Designing a minibinder against YtxJ

The target is the bacillithiol system redox-active protein YtxJ from a Planctomycetota bacterium, or possibly one domain of it: MHRAATTEADLEQLIAGSDPAWVFKHSNTCPISSAAFDEFQSYLDTRPDDQAVVVVVQTQRPLSNWIATRLKHTHQSPQVFLVRSGTVLWSASHWSITAAALITARQAAGK

The starting design is a helical minibinder of 90 residues: SRRARRRRVRRLRREMARLFRRGPFGKSPEEILRLGAERTLESEADRDAIDAIGIYFDLVEAVEAGDDDAADAVGDALDRKVAELRRRYR

This is the structural model for those sequences.
Amino acid sequence: MHRAATTEADLEQLIAGSDPAWVFKHSNTCPISSAAFDEFQSYLDTRPDDQAVVVVVQTQRPLSNWIATRLKHTHQSPQVFLVRSGTVLWSASHWSITAAALITARQAAGK
Amino acid sequence: SRRARRRRVRRLRREMARLFRRGPFGKSPEEILRLGAERTLESEADRDAIDAIGIYFDLVEAVEAGDDDAADAVGDALDRKVAELRRRYR
């Protein structure tokens, strides 16, 4: 299950939390991003308890840019992060975003 | 300036199109985009090309939105990616 983040404070709470969480940056005008988003949704369907937030670049640009600064990763879309306790455990962009990669990254994070 | 950033977009589009018509790519940017959207890999080169086109979309969007800092950072990333692919698939 994913939800749209609406504020920096909401996203900071997720990033700083003690449970692993996903942050996905999505471009709604890019077919590559749409394909990666389908992979991400397929993954989340198999892991209903994972926390996830989707940020749409076109409609949430300040939040999207804040993520690049906060997580110290150059902006890309599609781009996904696995975060916990204020740090990036794993990230991927574009073609590298596959359900298999998400499964592997989540298993490596534990719990 | 915005004019300089739009000029950069056009230059990088041309460089990618030229690069992707040769060697292990042999495809138009439009065909590569289709492969990326369909998740149909034919080669490692295709994967690299799809990644470059993704960065290009990020650049175009940042420039059109007037997001100067993002446009500059993404533009630098695309320049680096194109140079890398040119070397790798020389």
């Amino acid at each position: 299950m994913h939800r749209a983040a609406t504020t920096e404070a909401d996203l900071e709470q997720l990033i700083a939390g003690s449970d692993p969480a996903w942050v996905f940056k999505h471009s709604n005008t890019c077919p590559i991003s749409s394909a990666a988003f389908d992979e991400f949704q397929s993954y989340l369907d198999t892991r209903p308890d994972d926390q996830a937030v989707v940020v749409v670049v076109q409609t949430q640009r300040p939040l999207s840019n804040w993520i690049a600064t906060r997580l110290k990763h150059t902006h890309q879309s599609p781009q996904v992060f696995l975060v916990r306790s204020g740090t990036v455990l794993w990230s991927a962009s574009h073609w590298s975003i596959t359900a298999a990669a998400l499964i592997t990254a989540r298993q490596a994070a534990g719990k | 300036s915005r004019r300089a950033r739009r000029r950069r977009v056009r230059r990088l589009r041309r460089e990618m199109a030229r690069l992707f018509r040769r060697g292990p790519f042999g495809k138009s940017p439009e065909e590569i985009l289709r492969l990326g959207a369909e998740r149909t890999l034919e080669s490692e080169a295709d994967r690299d090309a799809i990644d470059a086109i993704g960065i290009y979309f990020d650049l175009v969007e940042a420039v059109e939105a007037g997001d100067d800092d993002a446009a500059d950072a993404v533009g630098d990333a695309l320049d680096r990616k194109v140079a890398e692919l040119r070397r790798r698939y020389r």

The site on the target runs from a largely nonpolar patch around Pro31, Ile32 and Trp95, past His94, Gln76 and Ser77, to a polar edge formed by Gln58, Arg61 and Asn65. The binder meets it mainly through its third helix, where Ile50 and Phe57 supply packing and Asp58 and Glu61 supply polar contacts. Its second helix and nearby loops add to the interface. All structures and outcomes described here are computed predictions, and none has been checked in the laboratory.

What does I50M do in the binder's third helix? It is predicted to be tolerated, with no clear gain, so the starting sequence remains the working design. Ile50 rests against the target's Ile32, whereas the longer, more flexible methionine lies against Trp95. The binder's Val74 picks up the target's His75, but its Ala37 and Arg39 lose packing, and these changes plausibly cancel.

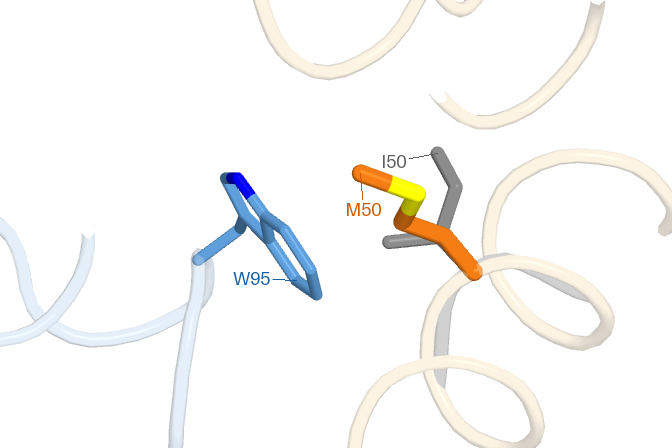
I50M near the target's Trp95, with the old binder laid onto the new pose, the old side chain in gray, the new one in orange and the target in blue. The close-ups each come from a single predicted structure, whose polar contacts are dashed; the discussion ignores those that don't recur across predictions.

How does D51E, the next position along, fare? The modelled interaction gets stronger, and the mutation joins the working design. Asp51 only grazes the target's Ser93, His94 and Trp95, while glutamate carries the same charge one carbon farther out and hydrogen-bonds to His94. The binder's Asp58 and the backbone of its Gly54 also gain hydrogen bonds to that histidine, and its Leu33 moves from the target's Ile32 to Trp95. The bonding around His94 seems to outweigh some packing lost by the binder's Ala37 and Arg39.

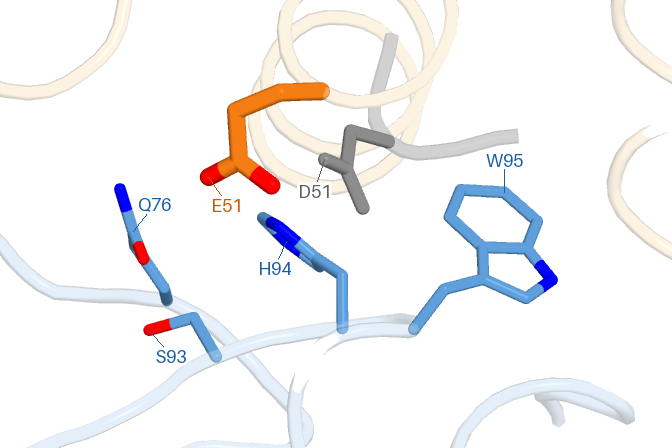
D51E with the target's Gln76, Ser93, His94 and Trp95.

What happens when G54T adds a side chain to the third helix? It is expected to hurt, and glycine stays. Threonine packs against the target's His94, but the backbone hydrogen bond to that residue disappears and the binder shifts. The binder's Asp58 also loses its contacts with the target's His94 and Gln76. A branched side chain probably keeps the helix from sitting as close as glycine allows.

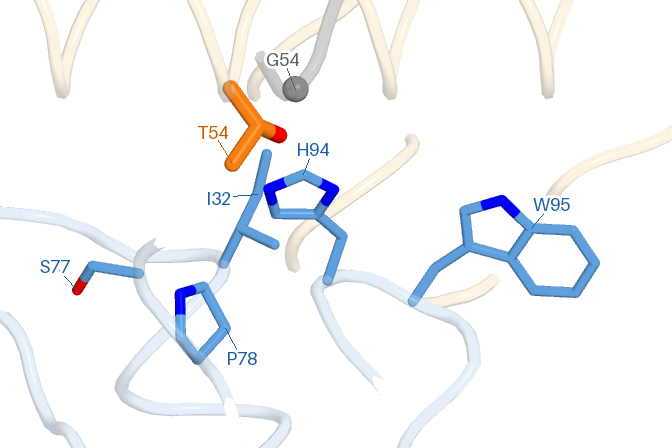
G54T among the target's Ile32, Ser77, Pro78, His94 and Trp95.

What about R22S, in a binder loop? The modelled interaction is essentially unchanged, and the mutation is not kept. Neither arginine nor serine makes lasting contact with the target here, which is probably why removing a long, positive side chain matters so little.

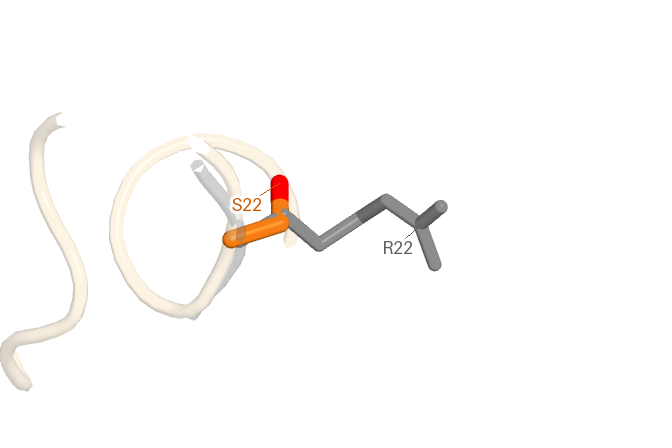
R22S, with no target residue near enough to be drawn.

Does I55Q, in the third helix, make a difference? It is predicted to be advantageous and is carried forward alongside D51E. Isoleucine and glutamine both only brush the target's Gln76 and His94, so direct contacts do not explain the gain. The binder's Glu51, however, acquires a hydrogen bond to Gln76. A polar neighbor may suit that arrangement better than a hydrophobic one.

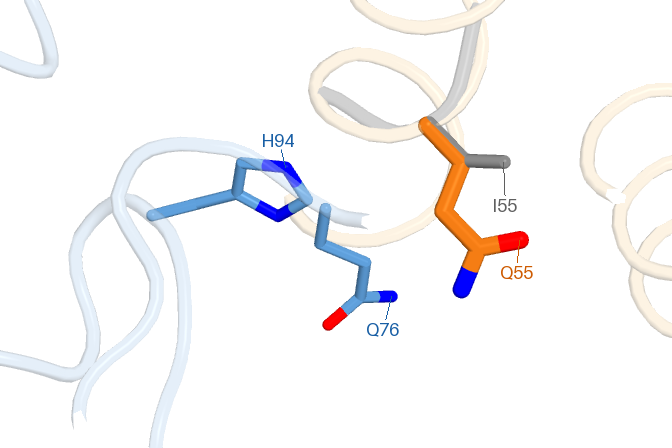
I55Q beside the target's Gln76 and His94.

What is the effect of L33E in the binder's second helix? It is predicted to be tolerated but no better, so the working design keeps leucine. Leu33 packs against the target's Trp95, which the glutamate hardly reaches. The contacts do not show why giving up that packing costs so little.

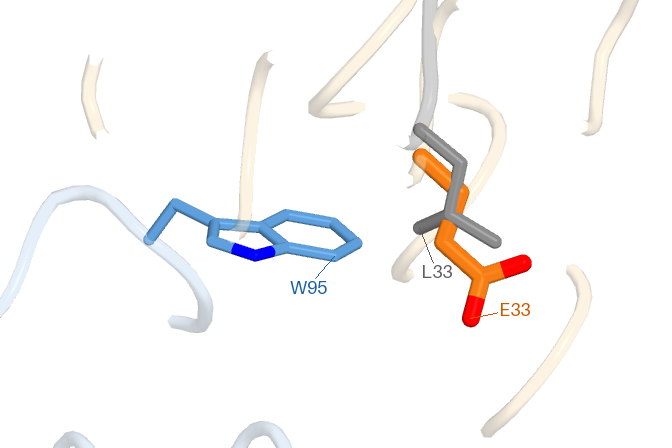
L33E next to the target's Trp95.

How does the design respond to a negative charge from Q55E? The modelled interaction holds steady, and Gln55 is retained. Glutamate has nearly the shape of glutamine and makes the same glancing contact with the target's Gln76 and His94. This peripheral position appears to accept a polar side chain with or without a negative charge.

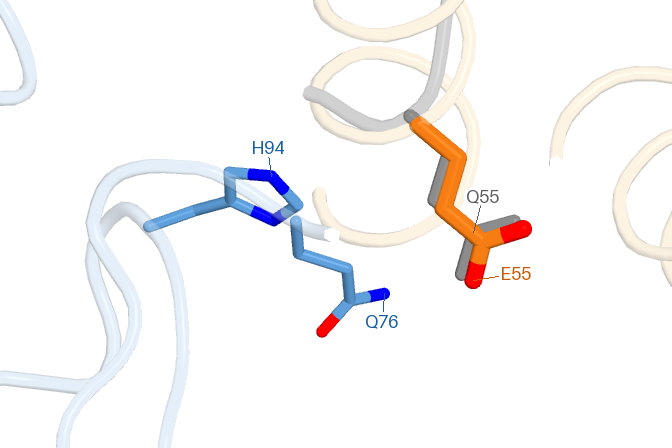
Q55E beside the target's Gln76 and His94.

What follows from A65R, near the end of the third helix? It is predicted to be severely damaging and is dropped. Ala65 sits just within reach of the target's Arg61, and with arginine in its place the binder has no reliably modelled position on the target. A likely cause is that a bulky positive group crowds or repels Arg61, which pairs with acidic residues on the binder.

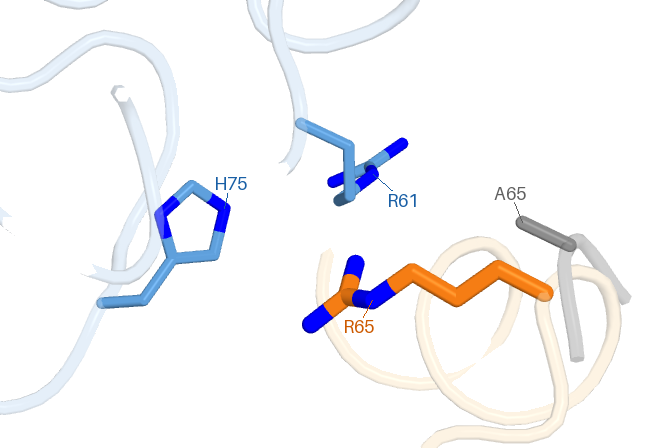
A65R with the target's Arg61 and His75.

What does R39F do in the loop after the binder's second helix? The predicted effect is neutral, and arginine stays. Arg39 hydrogen-bonds to the backbone of the target's Trp95, while phenylalanine finds no consistent partner. The backbone of the binder's Gly36 gains a hydrogen bond to Trp95, which may make up for the loss.

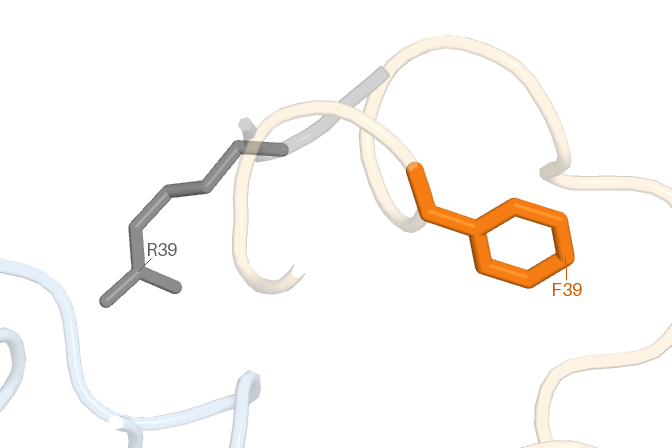
R39F, with the old binder laid onto the new pose and no target residue close enough to show.

How does leucine do at position 54, in G54L? The modelled interaction gets much weaker, so the working design keeps Gly54. With glycine, the binder's backbone hydrogen-bonds to the target's His94, but with leucine no trustworthy arrangement of the complex emerges. Leucine normally suits helices, so lack of room against the target is the more plausible explanation.

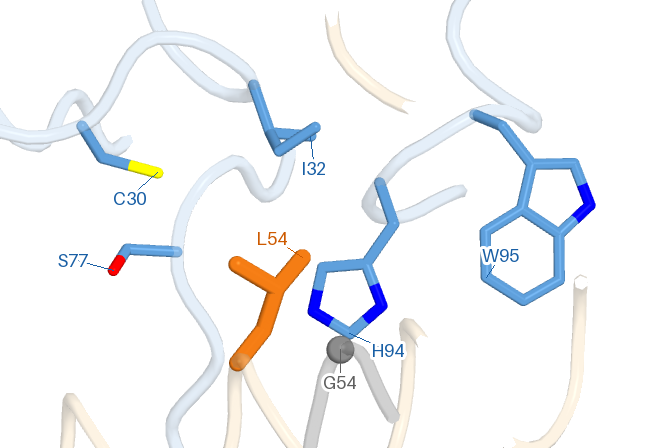
G54L among the target's Cys30, Ile32, Ser77, His94 and Trp95.

And what of D58L, a turn farther along the same helix? This mutation is expected to hurt badly and is not adopted. Asp58 packs against the target's Gln76 and hydrogen-bonds to His94 and the backbone of Ser77. The variant cannot be placed on the target with confidence. Leucine has a similar branched outline but cannot make those bonds, which suggests that the carboxylate is what counts.

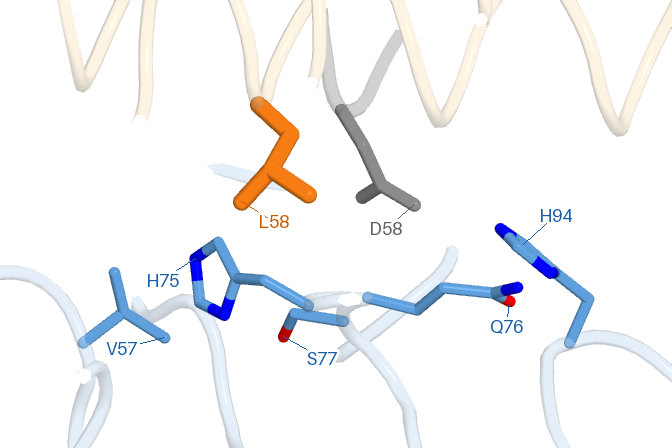
D58L with the target's Val57, His75, Gln76, Ser77 and His94.

What does G54T do now that the working design contains Gln55? It is predicted to be highly damaging, and glycine is again retained. Earlier, threonine shifted the binder, and here it leaves the binding arrangement uncertain altogether. There are no dependable new contacts to read, but the result fits a need for the binder's backbone to lie close to the target's His94.

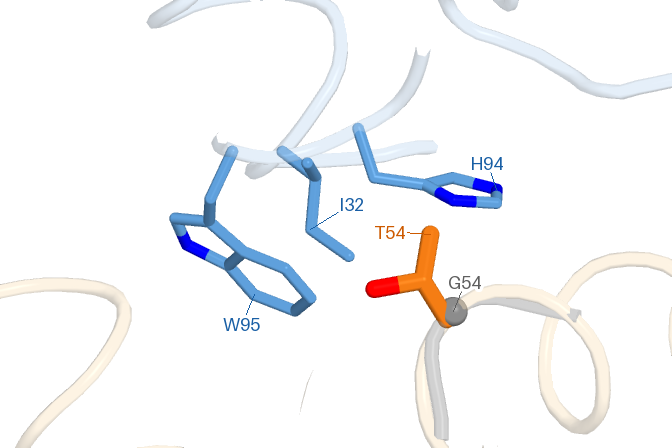
G54T, with the variant laid onto the earlier design's pose, near the target's Ile32, His94 and Trp95.

What happens when E61D shortens an acidic side chain in the third helix? The modelled interaction becomes far weaker, and Glu61 stays. Both residues hydrogen-bond to the target's Gln58 and form a salt bridge with Arg61, so the visible differences lie elsewhere. The binder's Gly54 loses its bond to the target's His94, Phe57 leaves the target's Ile32, and Leu33 moves from the target's Trp95 to Ile32. New contacts from the binder's Ala37 and Arg39 evidently do not compensate. The shorter side chain may keep its partners only by drawing the helix out of place.

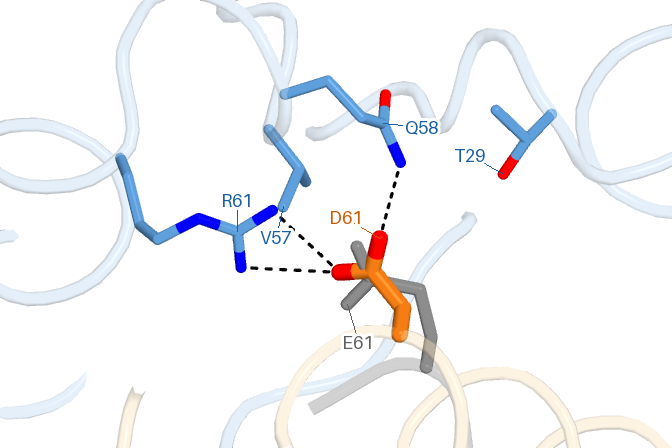
E61D with the target's Thr29, Val57, Gln58 and Arg61.

What comes of trimming position 50 with I50A? It is expected to help, and it enters the working design with D51E and I55Q. By this stage Ile50 lies against the target's Trp95, and alanine keeps that contact. The binder's Leu41 now also packs there, and its Glu51 gains a hydrogen bond to the target's Ser93. A small side chain may let these neighbors settle closer, which would fit the lack of gain from methionine, although that variant had a different background.

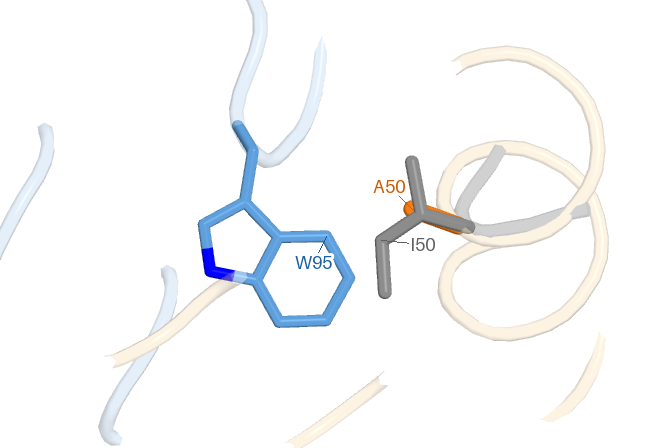
I50A next to the target's Trp95.

How does L33E behave with Ala50 in place? This time the modelled interaction gets stronger, and the mutation is kept. Glu33 packs against the target's Trp95 as leucine did, where in the earlier variant it scarcely touched. The two backgrounds differ only by I50A, so the smaller residue may change how the binder fits around the tryptophan. The contacts do not fully explain the gain, since packing is lost between the binder's Leu41 and Trp95, and between its Glu51 and the target's His94.

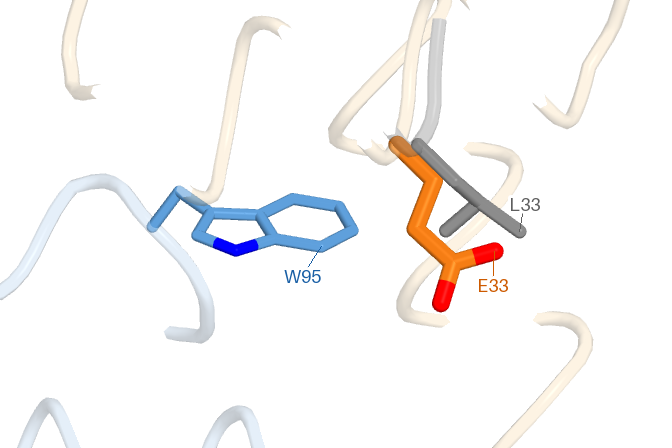
L33E in the Ala50 background, next to the target's Trp95.

What does an aromatic side chain do at position 54, in G54W? It is predicted to be very damaging, and the working design is unchanged. The new tryptophan packs against the target's Ile32, His94 and Trp95, but the backbone hydrogen bond to His94 is gone. The binder's Glu33 and Ala50 both lose Trp95, and its Arg39 trades packing against the target's Glu39 for Trp95. As with threonine and leucine, added bulk seems to spoil the close fit, even when it makes contacts of its own.

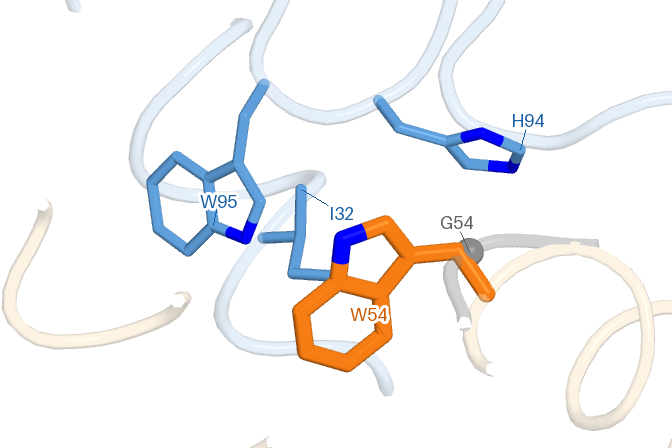
G54W among the target's Ile32, His94 and Trp95.

The best design overall carries L33E, I50A, D51E and I55Q. Its modelled interaction is far stronger than that of the starting design, and its interface is predicted with confidence.

Its sequence is: SRRARRRRVRRLRREMARLFRRGPFGKSPEEIERLGAERTLESEADRDAAEAIGQYFDLVEAVEAGDDDAADAVGDALDRKVAELRRRYR

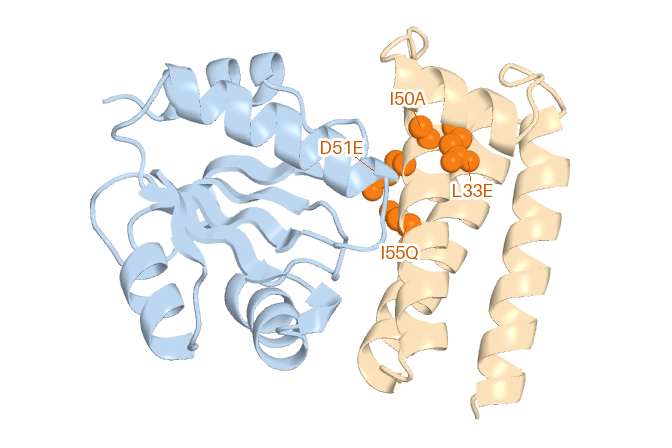
The whole final complex, with the target in pale blue, the binder in pale orange and the side chains that differ from the start as orange spheres.

What, then, does this target want from a binder? The predictions favor a helix lying close against the target's His94, with glycine at binder position 54 so that the backbone can hydrogen-bond to it. On either side they favor acidic residues: Glu51 to reach the target's His94 and Gln76, and Asp58 to bond with its Ser77 and His94. At the polar edge, binder position 61 does better with the full length of glutamate facing the target's Gln58 and Arg61, while the binder's Asp67 engages Arg61 and Asn65.

Around the target's Trp95, the predictions favor a small alanine at binder position 50 and, once that is present, glutamate at 33. The binder's Ile53, Phe57 and Val74 pack against the target's Trp95, Ile32 and His75 respectively, though no variant tests them. Binder position 55 does better with a polar residue, while 22 and 39 accept the replacements tried. The changes the predictions disfavor are adding a side chain at 54, replacing Asp58 with a hydrophobic residue, shortening Glu61, and putting a large positive residue at 65 beside the target's Arg61.